Mutating a nanobody against a Panagrolaimus Cdc6 domain

The target is a Cdc6 C-terminal domain-containing protein from Panagrolaimus.

Target sequence: MPILFTKSLSSHQECLLRSIVQEIRATSLEELDFFLVYDCYHRNSLLMTLEPMEMSSVAGLLSSLQRIGYIDVKCHGLVSRRISLKTSVDEIDYLLRQMKLSNEC

Starting nanobody, numbered sequentially along the chain: QVQLQESGGGLVQPGGSLRLSCAASGSISSIYLNGWYRQAPGKQRELVAAIFSSGIIFYADSVKGRFTISRDNAKNTVYLQMNSLKPEDTAVYYCTARLDPYGPTYWGQGTQVTVSS

Co-folded model of the target and the binder:
Amino acid sequence: MPILFTKSLSSHQECLLRSIVQEIRATSLEELDFFLVYDCYHRNSLLMTLEPMEMSSVAGLLSSLQRIGYIDVKCHGLVSRRISLKTSVDEIDYLLRQMKLSNEC
Amino acid sequence: QVQLQESGGGLVQPGGSLRLSCAASGSISSIYLNGWYRQAPGKQRELVAAIFSSGIIFYADSVKGRFTISRDNAKNTVYLQMNSLKPEDTAVYYCTARLDPYGPTYWGQGTQVTVSS
């Protein structure tokens, strides 16, 4: 059974992962285009009182989430990346709820 | 509730053009985001183009320079002008609308586009 690490993520990493889950639920798509994920991240970062990072910097956060094992990223260029979860949406959502950062991202 | 109706699909030869339309009806005060997706047989649905209420536009790399998304806010209608069509553009095209950034995405029923000699 693959176990995702529940280690501490930065506020921006959590915001990004929550935004991926949110967008999957809103669209019911298995793969997301990064441009729309970034839009969701930008809006959520403002709600979490984070200073939104630029799109190129957020692309770097995608690489970190992939290395940890939360997501797969298919790279077609800076803005054309496609993103999917490595495990089920419900499992990721449960892990995020356990992390004790802002609960209402 | 919002209903989306696509039109303008059909059969066209390579190099040809089609214009898709998507009319939104129902309880609509504003639209945050319109999109066009496509799904070819055996493939996942992919985003082709999107237009935000701010006027920001996205195109997939595979269609840049050939497709143009536009919107008529008075008619709550979004368009996809497809030029220089290729066989790989063959798919069912779906329009989408999201009225509120935090709300659900509404999907149309889809319109078939076939590019074949």
């Amino acid at each position: 059974m693959p176990i995702l690490f529940t280690k501490s993520l930065s506020s921006h990493q959590e915001c990004l992962l929550r935004s991926i889950v949110q967008e999957i639920r809103a669209t019911s798509l298995e793969e997301l285009d990064f441009f729309l994920v970034y839009d969701c991240y930008h809006r959520n970062s403002l709600l979490m009182t984070l200073e939104p990072m630029e799109m190129s910097s957020v692309a770097g956060l995608l690489s970190s989430l992939q290395r940890i094992g939360y997501i797969d990223v298919k790279c077609h260029g800076l803005v054309s990346r496609r993103i999917s979860l490595k495990t089920s949406v419900d499992e990721i959502d449960y892990l995020l709820r356990q992390m004790k950062l802002s609960n209402e991202c | 509730q919002v209903q989306l109706q696509e039109s303008g699909g059909g059969l066209v030869q390579p190099g040809g053009s089609l214009r898709l339309s998507c009319a939104a009806s129902g309880s609509i005060s504003s639209i945050y985001l319109n999109g066009w997706y496509r799904q070819a047989p055996g493939k996942q649905r992919e985003l082709v183009a999107a237009i935000f209420s701010s006027g920001i536009i996205f195109y997939a790399d595979s269609v840049k320079g050939r497709f143009t998304i536009s919107r008529d806010n008075a008619k709550n209608t979004v368009y996809l002008q497809m030029n220089s069509l290729k066989p790989e553009d063959t798919a069912v095209y779906y329009c989408t609308a999201r009225l509120d950034p935090y709300g659900p995405t509404y999907w149309g029923q889809g319109t078939q586009v076939t590019v074949s000699s």

Every structure and every effect on binding here is a prediction model's informed guess, and none has been measured.

The first design carries Y32V, in the binder's CDR1, and its predicted affinity for the target decreases relative to the starting nanobody. The mutation trades a large aromatic side chain with a hydroxyl for a small, branched, greasy one. Neither version settles into a credible position on the target, so there are no contacts to explain the drop. The starting sequence remains the current lead.

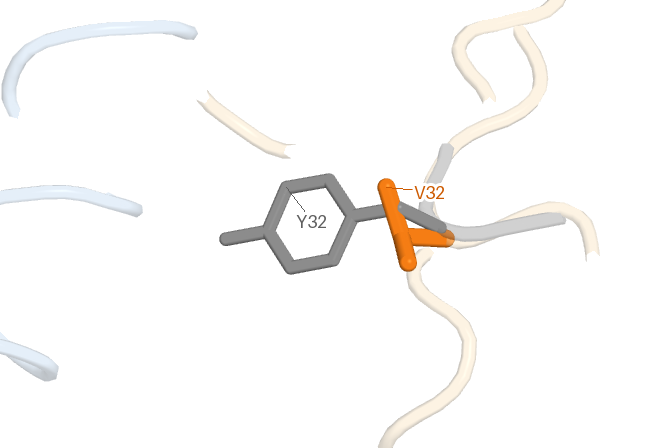
Y32V with the two designs superimposed and no target residue near enough to draw; in all close-ups the old side chain is gray, the new one orange and the target's residues blue. Throughout, dashed lines are the polar contacts of just the one model drawn; a bond that most other predictions lack is treated as absent in the text.

After R98G, in CDR3, the binder is predicted to bind more loosely. Glycine removes a long, positively charged side chain and gives the backbone more freedom at the base of the loop. Either change could matter, but the model cannot place the binder reliably with or without the mutation, so the cause stays open. R98 is kept.

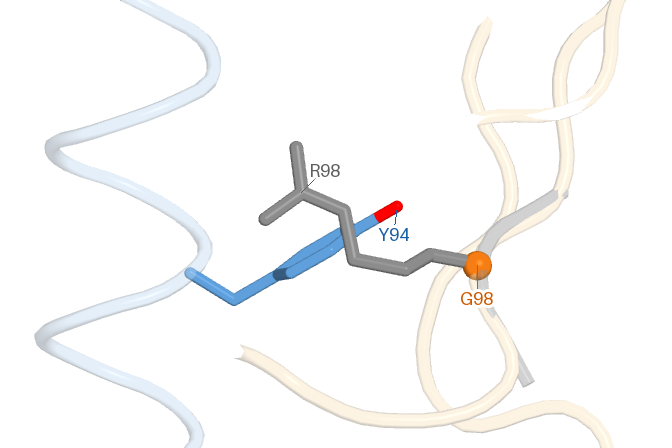
R98G with the two designs superimposed, shown beside target Y94.

Swap in Y32T and the nanobody ends up a weaker binder in the prediction. Threonine has roughly the shape of valine but offers a hydroxyl, as tyrosine does, on a much shorter reach. The binding position is again uncertain. Since both small replacements lose ground, the length or the ring of tyrosine may be what counts, and Y32 stays.

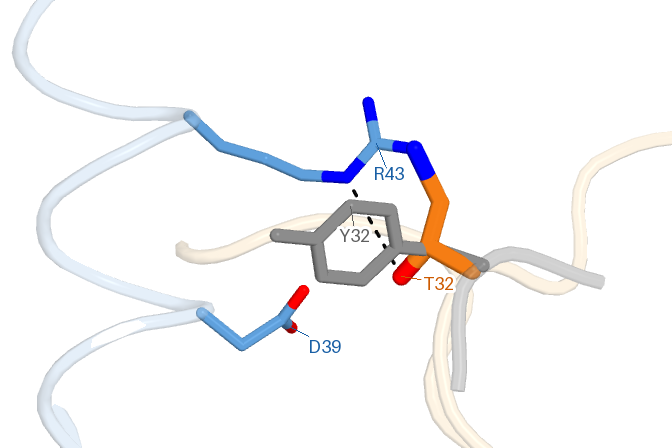
Y32T with the two designs superimposed, shown with target D39 and R43.

Should L33V be adopted, the target is expected to be held more weakly. This mutation, next door in CDR1, keeps the side chain hydrophobic while shortening it by one carbon and moving its branch point toward the backbone. With no dependable picture of either complex, the loss cannot be traced to a particular contact. The starting nanobody is still the current lead.

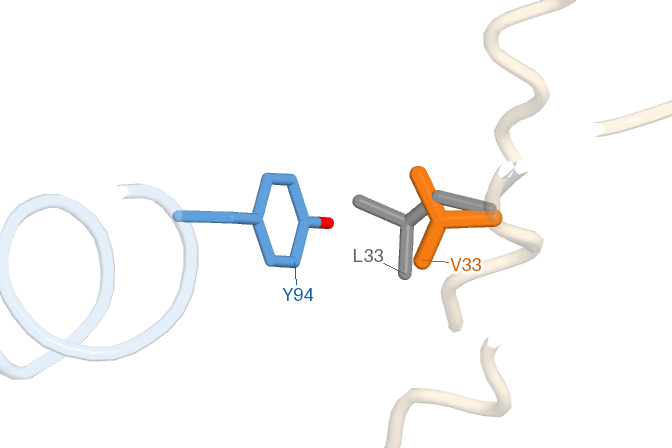
L33V with the two designs superimposed, shown beside target Y94.

F58Y, in CDR2, is predicted to stabilize the complex with the target. The binder now takes up a definite position, with Y58 resting against F35 on a target helix. Two aromatic rings make good neighbors because each covers the other's flat, nonpolar surface. Phenylalanine has the same ring, though, so the gain must involve the added hydroxyl, for which no steady hydrogen bond to the target appears. Perhaps a polar tip suits a partly exposed site, but the contacts do not settle it. The F58Y design becomes the current lead.

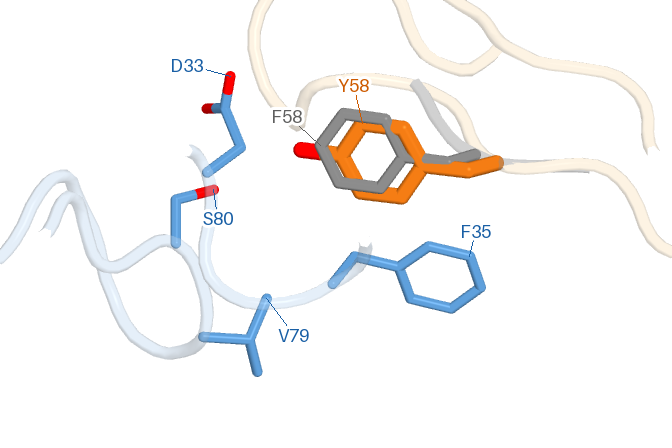
F58Y with target D33, F35, V79 and S80.

With T105N added in CDR3, computed affinity increases over the current lead. T105 makes two kinds of hydrogen bond to the backbone of target A26, one from its own backbone and one from its side chain. N105 keeps the backbone bond, gives up the other and lies against target T27. Elsewhere in the loop, binder Y102 gains contact with target R43. The loop may simply sit better against the target, enough to outweigh the lost hydrogen bond. T105N is carried forward with F58Y.

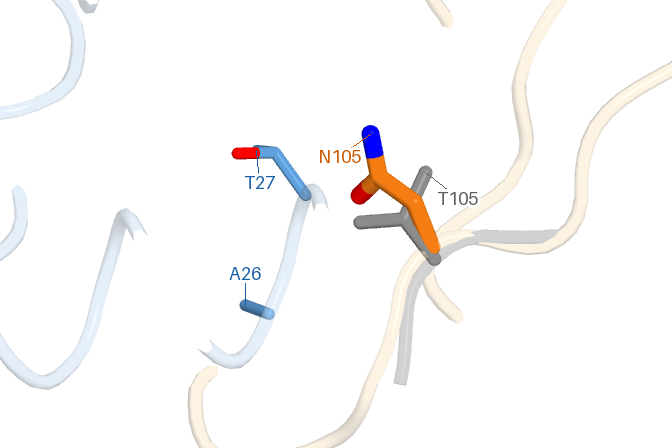
T105N with target A26 and T27.

After S53D, in CDR2, the binder is predicted to bind tighter. Neither the serine nor the aspartate makes a lasting contact with the target, so the interface offers no direct explanation. An aspartate can steady a turn by hydrogen bonding to nearby backbone, and it also shifts the binder's overall charge, but both are only possibilities here. The current lead is now S53D/F58Y/T105N.

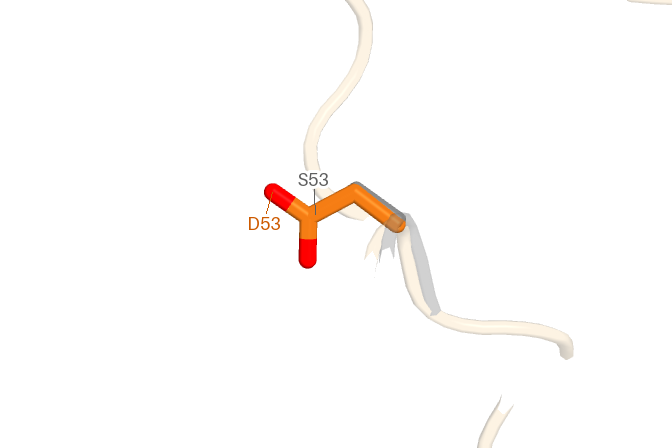
S53D, with no target residue near enough to draw.

Swap in L33I and the model gives a weaker binder. In the current lead, binder L33 nestles against L36 on a target helix, whereas isoleucine only grazes it. The two side chains have the same atoms, but isoleucine branches right next to the backbone, which changes where its bulk lies. Valine branches in the same place and also lost ground on the starting sequence. This suggests that the site needs the shape of leucine as well as its greasiness, and L33 is retained.

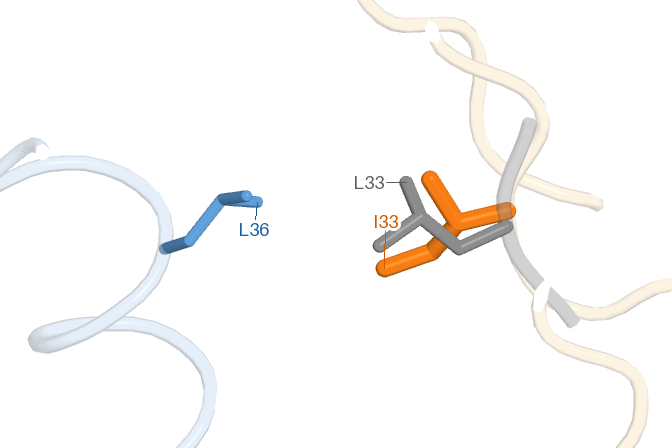
L33I with target L36.

Should R98Y be adopted, the target is predicted to be held far more weakly. In the current lead, binder R98 forms a salt bridge with target E23, although it also lies close to the like charge of target R43. Tyrosine removes that possible repulsion along with the salt bridge. The binder shifts to a different pose, in which Y98 hydrogen bonds to target D33. The new bond seems a poor exchange for a charge pair that may hold CDR3 in position, and the mutation is dropped.

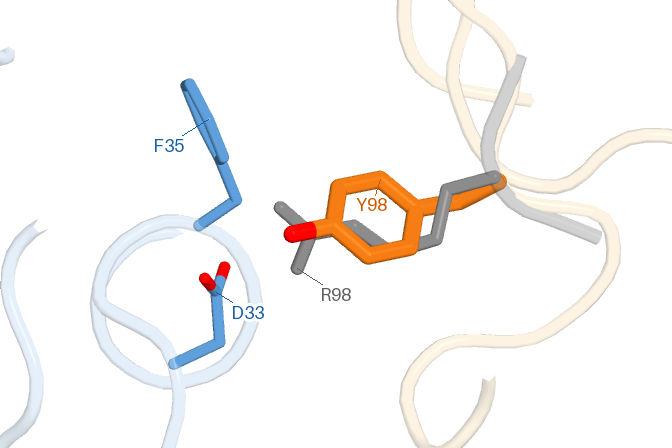
R98Y with the two designs superimposed, shown with target D33 and F35.

N105D destabilizes the modelled complex. Aspartate is nearly the same shape as asparagine, but it replaces a neutral amide with a negative charge. The backbone bond to target A26 and the contact with T27 both disappear, and the binder docks differently, leaving D105 without a steady partner. This stretch of the target includes the acidic E23, E30 and E31, so an added negative charge may be unwelcome. The current lead keeps N105.

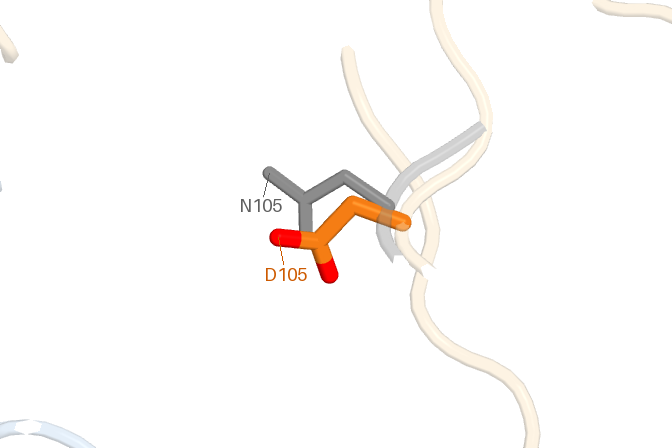
N105D with the two designs superimposed and no target residue near enough to draw.

When R98G is made again, this time in the current lead, predicted affinity decreases sharply. Now there is an interface to compare against. Glycine cannot form the salt bridge to target E23, and the binder no longer has a well-defined position at all. Extra flexibility in the loop may contribute, but tyrosine also did badly without adding any, which points toward the loss of the arginine itself. R98 stays.

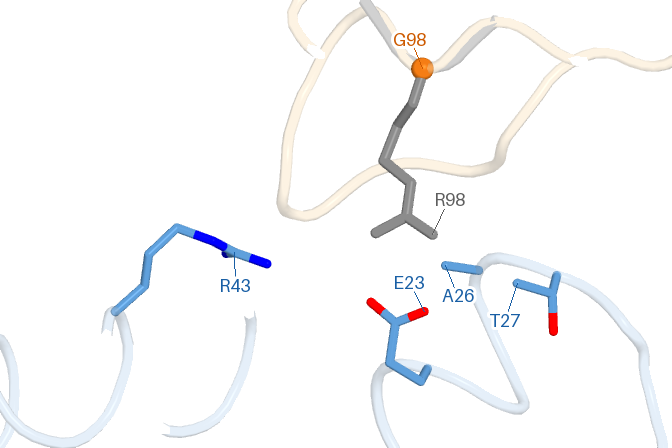
R98G superimposed on the current lead, shown with target E23, A26, T27 and R43.

After N105S, the binder is expected to bind about as before. Serine preserves both the backbone hydrogen bond to target A26 and the contact with T27, and in the framework, binder Q44 picks up a hydrogen bond to target E30 with no net benefit. A bond between two backbones needs no particular side chain, only one that lets the chains come together, and a small, neutral serine apparently does that as well as asparagine. With nothing gained, the current lead is unchanged.

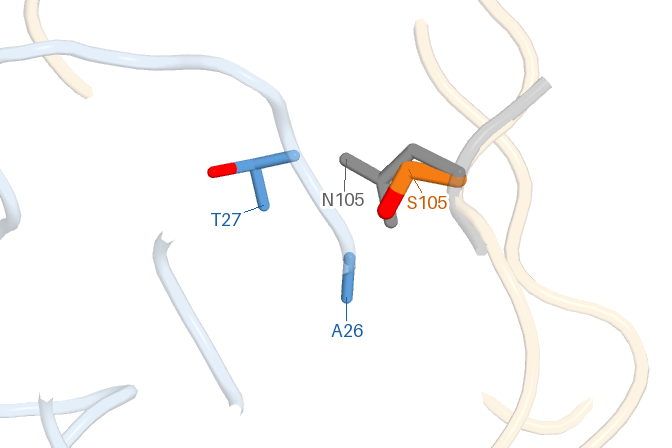
N105S with target A26 and T27.

Swap in N105R and the nanobody is expected to be a much weaker binder. The model can no longer place it with any confidence, so the contacts with target A26 and T27 cannot be counted on. If position 105 merely disliked negative charge, arginine might have helped. Instead both charged residues do worse than asparagine, and the long one does far worse, which suggests that this close approach to the target's backbone suits compact, neutral side chains. N105 is kept.

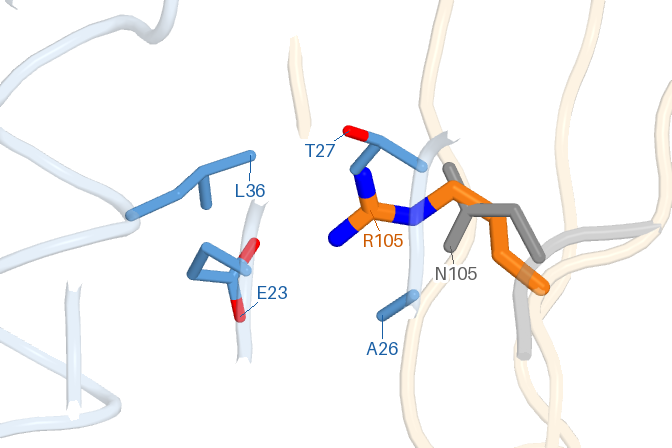
N105R superimposed on the current lead, shown with target E23, A26, T27 and L36.

Should P104A be adopted, in CDR3, the target is predicted to be held about equally tightly. Binder P104 only brushes target A26, while alanine sits properly against it, but the neighboring N105 loses its contact with target T27. One small contact seems to be traded for another. The proline ring, which restricts the backbone, is evidently not essential to the modelled fit. The current lead keeps P104, since alanine brings no advantage.

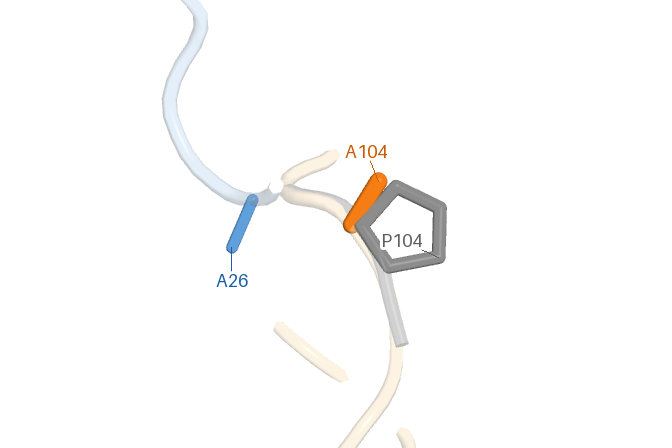
P104A with target A26.

Y58N is predicted to destabilize the complex severely. Asparagine is polar, like the tip of tyrosine, but it is much shorter and has no ring to lay against target F35, and the binder loses its defined pose. Taken with the earlier step from phenylalanine to tyrosine, this suggests that position 58 benefits from the ring and the hydroxyl together, since neither a bare ring nor a small polar group does as well. Y58 stays.

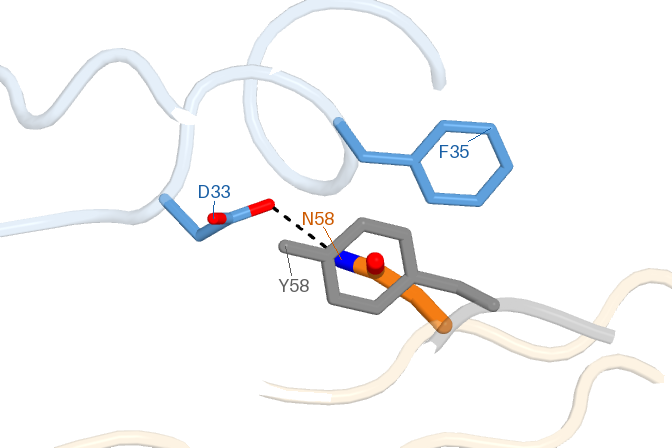
Y58N with target D33 and F35.

Following R98H, computed affinity falls far below that of the current lead. Histidine is shorter than arginine and mostly uncharged at neutral pH, so it is a poor partner for target E23. As with glycine, no reliable pose remains. Being polar and able to hydrogen bond does not appear sufficient at this position, and the mutation is set aside.

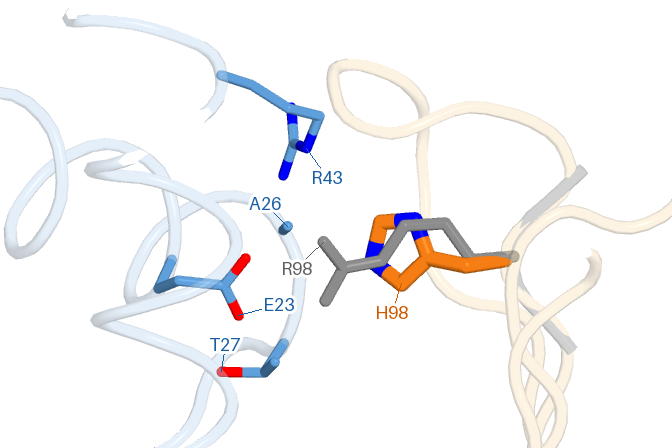
R98H superimposed on the current lead, shown with target E23, A26, T27 and R43.

After R98K, the binder is predicted to bind much more loosely. Lysine keeps the positive charge, yet the salt bridge to target E23 is lost, the binder adopts another pose, and K98 has no consistent contact with the target. Charge alone therefore cannot account for what R98 does. Arginine reaches slightly farther and ends in a flat guanidinium group that can make two hydrogen bonds to a carboxylate at once. That geometry is a plausible reason why glycine, tyrosine, histidine and lysine all fall well short, and R98 remains.

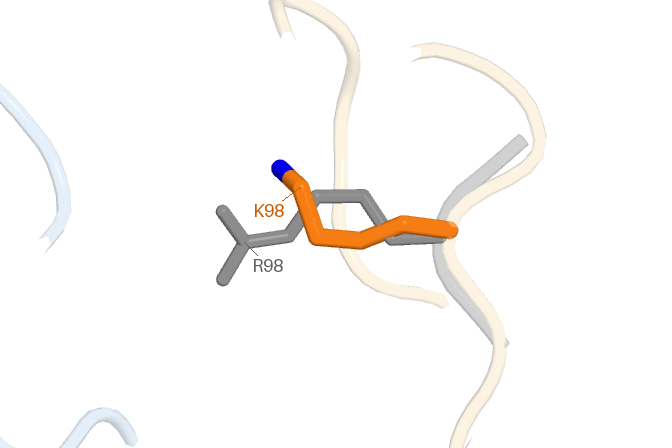
R98K with the two designs superimposed and no target residue near enough to draw.

The best design overall is S53D/F58Y/T105N. It is predicted to bind far better than the starting nanobody, although confidence in its modelled interface is only moderate.

Final sequence: QVQLQESGGGLVQPGGSLRLSCAASGSISSIYLNGWYRQAPGKQRELVAAIFDSGIIYYADSVKGRFTISRDNAKNTVYLQMNSLKPEDTAVYYCTARLDPYGPNYWGQGTQVTVSS

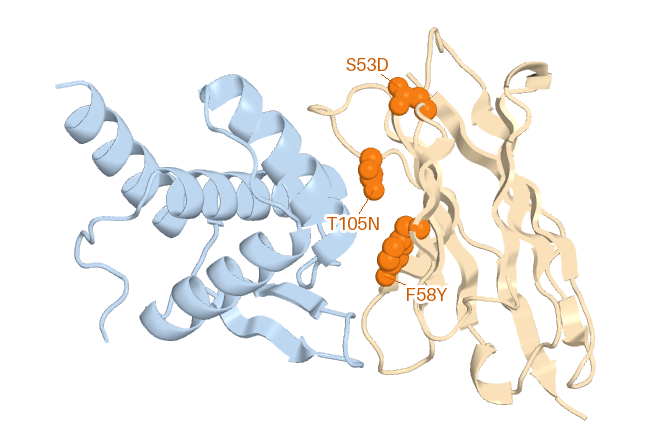
The whole final complex, with the target in pale blue, the binder in pale orange and the side chains that differ from the start as orange spheres.

For this target, the predictions favor a binder that combines one precise charge pair with well-shaped nonpolar contacts. The clearest preferences are arginine at binder position 98, paired with target E23, and tyrosine at 58, against target F35. Leucine is preferred at binder position 33, against target L36. Binder Y32 hydrogen bonds to target D39 and R43 in the final model, which may explain why shorter residues fared worse, though they were tested only on the starting sequence. Position 105 does best with asparagine or serine, whose backbone bonds to target A26. Position 104 accepts proline or alanine, and aspartate is favored over serine at 53 for reasons the contacts do not reveal.

The rest of the modelled interface was not tested by mutation. Binder F52 covers target F35, L36 and D39, while P101 and Y102 meet target R43 and L47, respectively. The framework contributes too: binder Y37, R45 and W107 gather around target L29, binder L47 lies on target D33 and L36, binder E46 forms a salt bridge with target R82, and binder D61 hydrogen bonds to target S80.

The predictions argue against replacing binder R98, even with lysine, removing the ring at 58, putting valine or isoleucine at 33, shrinking Y32, or placing a charge of either sign at 105.